Nanobody design against a DUF6957 domain-containing protein

The target is a DUF6957 domain-containing protein from Gammaproteobacteria, and the sequence used may be just one domain of it. The site spans helices, strands and loops, mixes hydrophobic and polar side chains, and includes the chain's C-terminal end.

Target sequence: MNIEEFLDQTDRVFNDEGIPCDFGCSQHSIPTMIEYVKNNLSPYPYTVVSGWKWIDIDVSKEIKEDLKKYGFKPCALFARKVIDAERMRRFNSVRTTLLQGFHNNCIFLTQNTAYILCGPGKRVSINSRVFSSLMG

Starting nanobody (VHH): QVQLQESGGGLVQPGGSLRLSCAASGSDVILFYMGWYRQAPGKQREQVATIDLFLFTMYADSVKGRFTISRDNAKNTVYLQMNSLKPEDTAVYYCNARDLSNQNRKSDSWGQGTQVTVSS

None of these binders has been made or assayed; all structures and outcomes are computed. Numbering is sequential along each chain, not by an antibody scheme. Edits are always to the nanobody, and each design is built on and compared with the current lead, initially the starting sequence.

1. I30->P changes a CDR1 residue that rests against target L67 and Y70. The design is predicted to bind better and becomes the current lead. P30 keeps only Y70, and the pose shifts: nanobody V29 meets target F72, F32 meets target F131, and Y33 hydrogen-bonds to the target S132 backbone. Nanobody L31 leaves target F72, L53 leaves target L98, and N73 loses its backbone bond to target Y70. The benefit may come from proline reshaping the loop and reseating the binder.

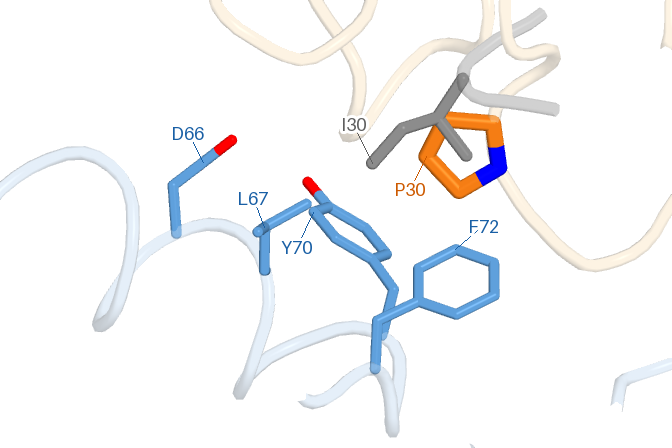
I30->P near target L67 and Y70, with the old side chain gray, the new one orange and target residues blue. Here and below, any dashes link polar atoms that lie close in one sampled model; the description keeps to bonds found in a majority of the models.

2. P30->R puts a long, positive side chain where proline touches target Y70. This is predicted to be severely damaging, and P30 stays. The model cannot place the binder reliably, so contacts offer no explanation; lost loop rigidity or added bulk could be responsible.

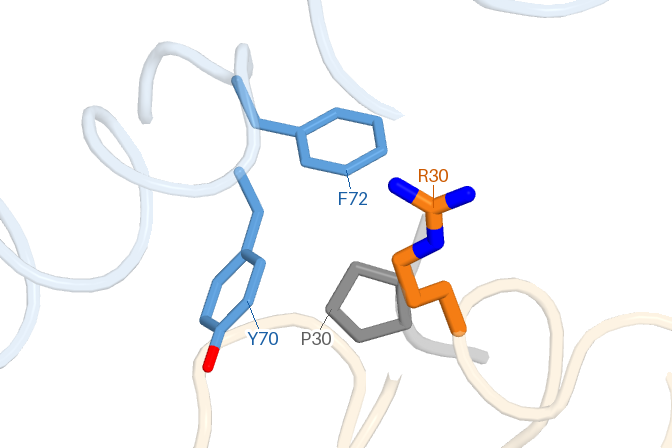
P30->R beside target Y70 and F72.

3. F54->T replaces a CDR2 ring nestled among target I57, V59, L67, L98, S128 and F131. A weaker binder is expected, and the edit is dropped. No dependable pose emerges, but threonine is probably too small and polar for this largely hydrophobic pocket.

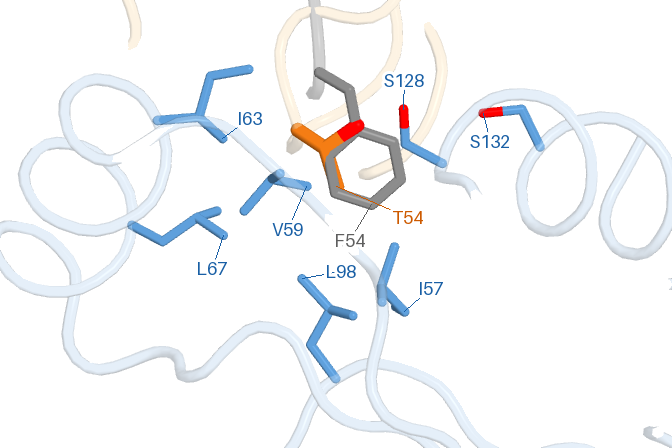
F54->T among target I57, V59, L67 and L98.

4. F54->Y adds a hydroxyl to the ring in that same target pocket. The design is predicted to bind far worse, so F54 remains. Its placement is again uncertain. The pocket may lack room or a hydrogen-bond partner for the hydroxyl, which would make aromatic character alone insufficient.

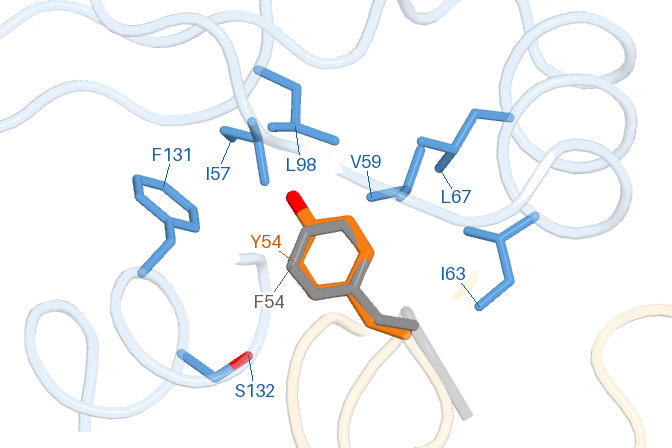
F54->Y with target I57, V59, L98 and F131.

5. N102->D gives a negative charge to a CDR3 residue that touches target V94 and R95 and hydrogen-bonds to the R95 backbone. The edit is predicted to be advantageous and joins the current lead. D102 lies against target T96, T110 and Y115, hydrogen-bonds to T110, Y115 and the T97 backbone, and bonds through its own backbone to target N112. A carboxylate is a strong acceptor, which likely suits this cluster of hydroxyl and backbone donors.

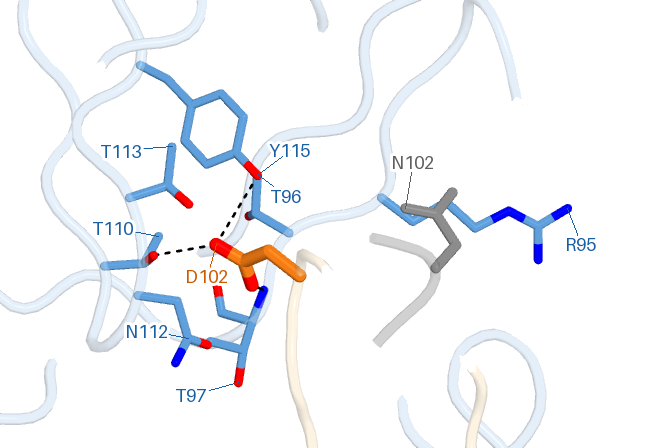
N102->D near target T97, T110 and Y115, with the old binder laid onto the new pose.

6. F32->D exchanges a CDR1 ring that contacts target F131 for a short acid. By the model, this design is less likely to bind, and it is set aside. D32 makes no consistent contact with the target, suggesting that the lost packing between rings matters.

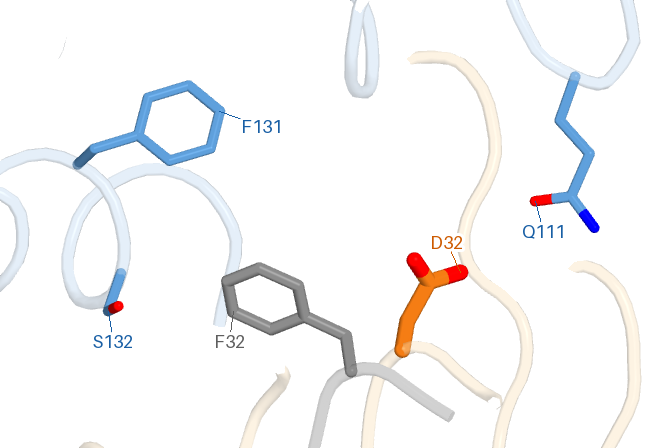
F32->D near target Q111, F131 and S132.

7. F56->I puts a branched aliphatic side chain where a CDR2 ring leans on target R129. The edit is predicted to be tolerated, with little change, and the current lead stands. I56 touches target S128 and R129, while nanobody Y33 gains a hydrogen bond to the target G136 backbone. Position 56 apparently does not need a ring.

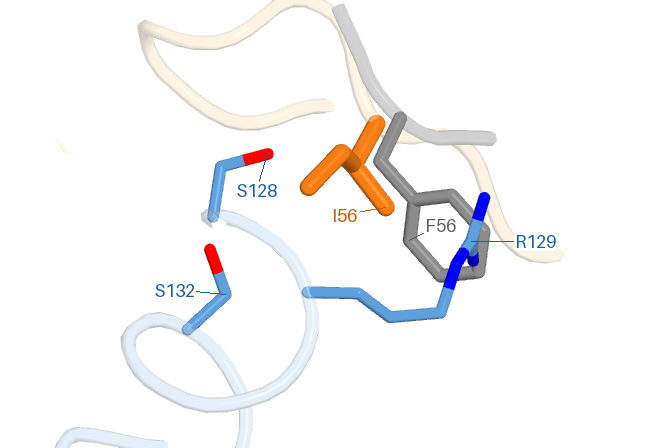
F56->I beside target S128, R129 and S132.

8. V29->E + F56->Q alters residues that touch target F72 and R129, respectively. The pair is predicted to bind worse and is not kept. E29 still meets F72 and hydrogen-bonds to target Q100. Q56 lies against target S128 and R129, bonding to their backbones and to the S128 and S132 side chains. These bonds may not repay the cost of stripping water from polar groups, though neither edit can be blamed separately.

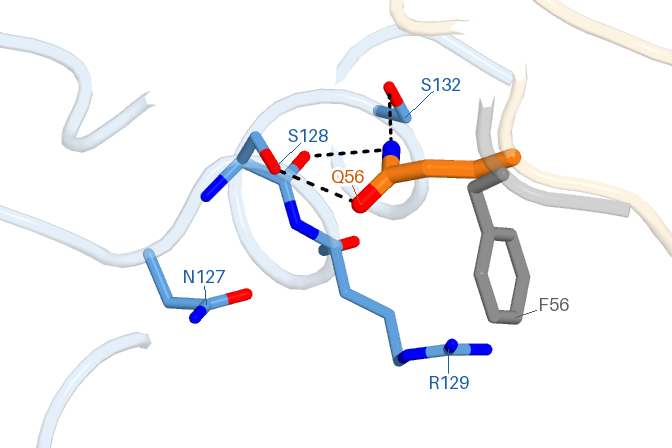
F56->Q with target S128, R129 and S132.

9. F32->E + F56->S replaces the rings that contact target F131 and R129. The result is expected to be a weaker binder, leaving the current lead unchanged. E32 only grazes target M135, S56 scarcely reaches target R129 and S132, and nanobody Y33 loses its contact with target G136. Reduced packing is a plausible cause, consistent with design 6, but each edit's share is unknown.

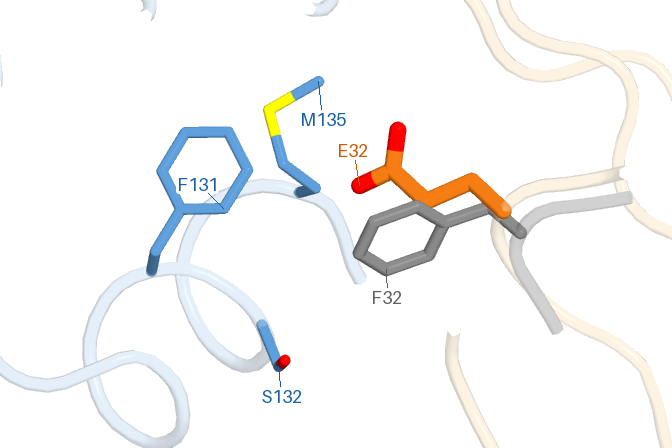
F32->E near target F131, S132 and M135.

10. F56->W enlarges the ring next to target R129. Predicted binding is about the same, and the edit is not adopted. W56 retains R129 and hydrogen-bonds to target S128, and nanobody Y33 bonds to the target G136 backbone. Extra bulk and these added bonds seem to bring no net benefit.

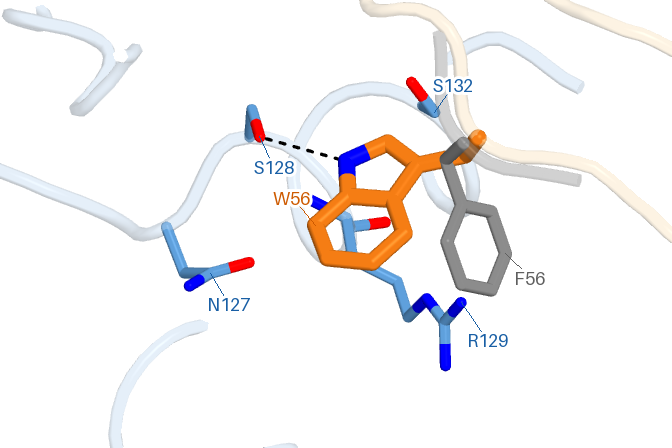
F56->W beside target S128 and R129.

11. V29->W places a large aromatic group where a small CDR1 side chain meets target F72. The model rates the design less likely to bind, so V29 stays. W29 touches target F72 and Q111 and hydrogen-bonds to Q111, while the nanobody D102 backbone gains a bond to target R89. These gains do not explain the result; fitting tryptophan might strain the loop.

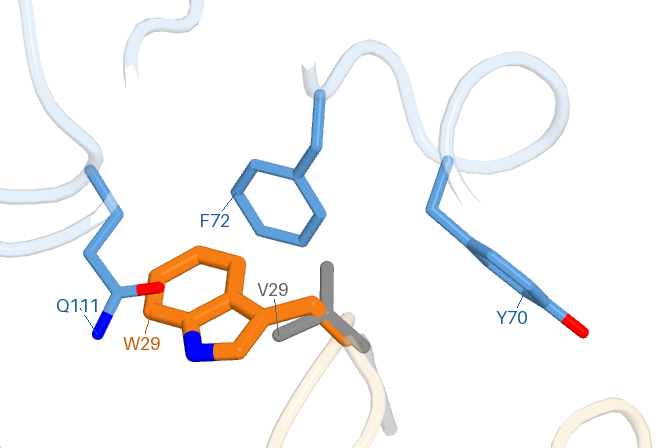
V29->W among target Y70, F72 and Q111.

12. L53->F enlarges a CDR2 residue lying against target L67 and F72. The edit is predicted to be damaging and is discarded. F53 contacts target I63, D66 and L67, while nanobody V29 gains target Q111 and P30 gains target F72. However, nanobody F54 loses target I57 and L67, and N73 no longer rests on target Y70. The new ring probably unsettles its neighbour's fit in the pocket.

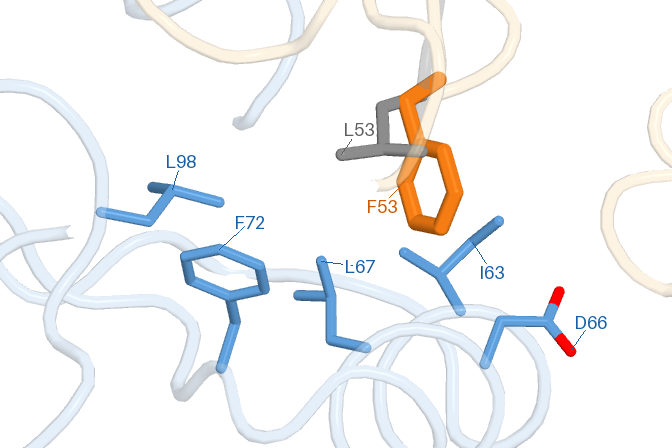
L53->F near target I63, D66, L67 and F72.

13. L53->F + F54->L swaps the leucine at target L67 and F72 with the phenylalanine in the hydrophobic pocket. Binding is predicted to be worse, and neither edit carries forward. F53 reaches target L67, Y70, F72 and L98, but L54 touches only L67 and F131. Nanobody F56 gains target S132, Y33 loses its bond to that residue's backbone, and V29 leaves target F72. A ring next door apparently cannot compensate for a less filled pocket, although design 12 suggests that F53 may carry its own cost.

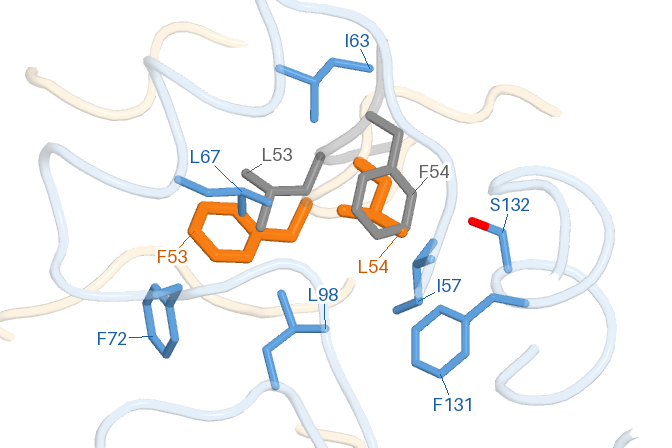
L53->F + F54->L among target L67, F72, L98 and F131.

14. P30->K introduces a flexible, positive side chain at the contact with target Y70. A much weaker binder is expected, and proline is retained. There is no trustworthy pose to interpret. Together with arginine, this suggests that long, basic residues suit the position poorly.

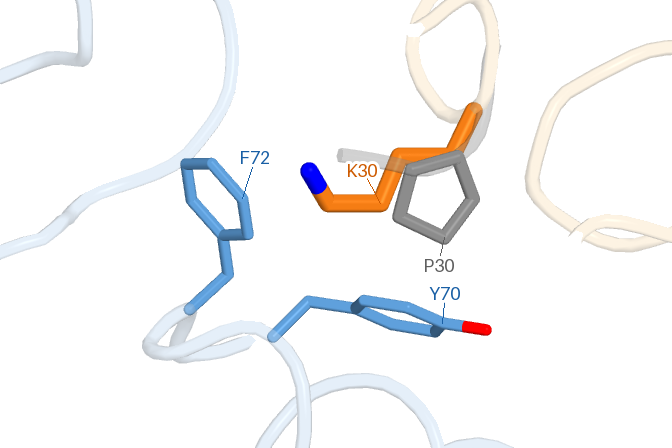
P30->K beside target Y70 and F72.

15. Y33->S shortens a CDR1 residue that touches target G136 and hydrogen-bonds to the target S132 backbone. The edit is predicted to be tolerated without improving binding, so the current lead keeps Y33. S33 has no persistent target contact, implying that the tyrosine's interactions contribute little overall.

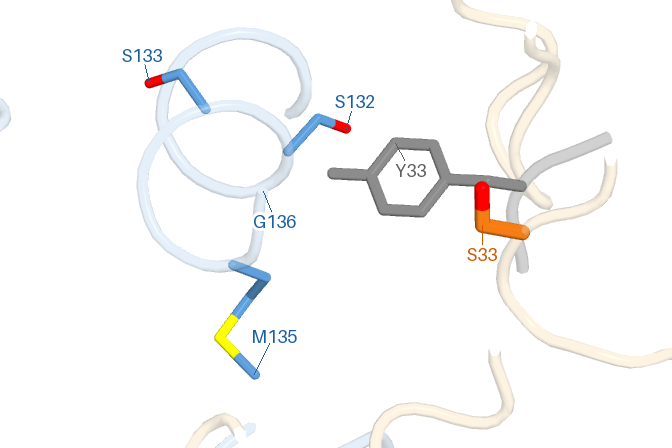
Y33->S near target S132, M135 and G136.

16. F56->N + Q103->N changes a CDR2 residue against target R129 and a CDR3 residue against target R89. This design is expected to be a stronger binder and becomes the current lead. N56 keeps R129 and hydrogen-bonds to target S128. N103 bonds to the target R95 backbone through both its backbone and its side chain. The short amides may fit these polar surfaces well, but neither edit is tried alone, so the credit belongs to the pair.

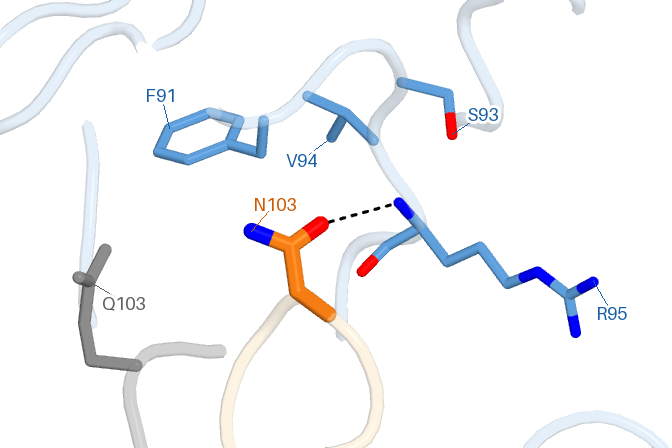
Q103->N near target V94 and R95, with the old binder laid onto the new pose.

Design 16 is the best overall. It carries I30->P + F56->N + N102->D + Q103->N and is predicted to bind far better than the starting nanobody, with a confidently modelled interface.

Final sequence: QVQLQESGGGLVQPGGSLRLSCAASGSDVPLFYMGWYRQAPGKQREQVATIDLFLNTMYADSVKGRFTISRDNAKNTVYLQMNSLKPEDTAVYYCNARDLSDNNRKSDSWGQGTQVTVSS

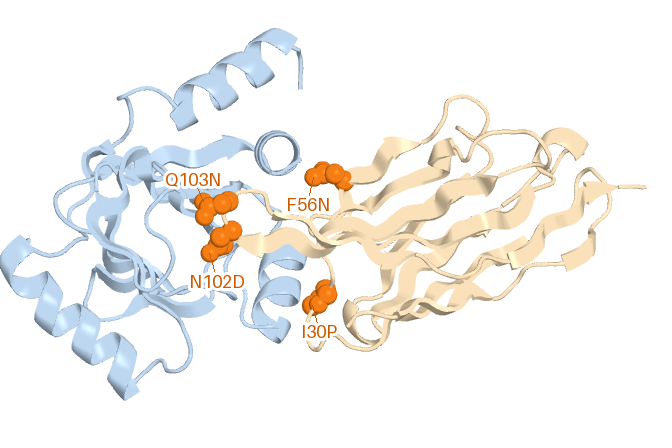
The final complex, with the target pale blue, the binder pale orange and side chains that differ from the start as orange spheres.

The predictions favor a closely fitted hydrophobic core. Nanobody position 54 prefers phenylalanine in the pocket formed by target I57, V59, L67, L98, S128 and F131. Around it, the model favors leucine at 53 against target L67, phenylalanine at 32 against target F131, valine at 29 against target F72, and proline at 30 against target Y70.

On the polar side, the predictions favor aspartate at nanobody position 102, accepting hydrogen bonds from target T97, T110 and Y115. Asparagines at 56 and 103 are favored together, reaching target S128 and the R95 backbone. Position 56 also tolerates isoleucine or tryptophan in place of phenylalanine, and 33 tolerates serine.

By the model, the choices to avoid in the nanobody are arginine or lysine at 30, threonine or tyrosine at 54, an acid at 32, and bulky rings at 29 or 53. Additional hydrogen bonds alone do not reliably improve predicted binding.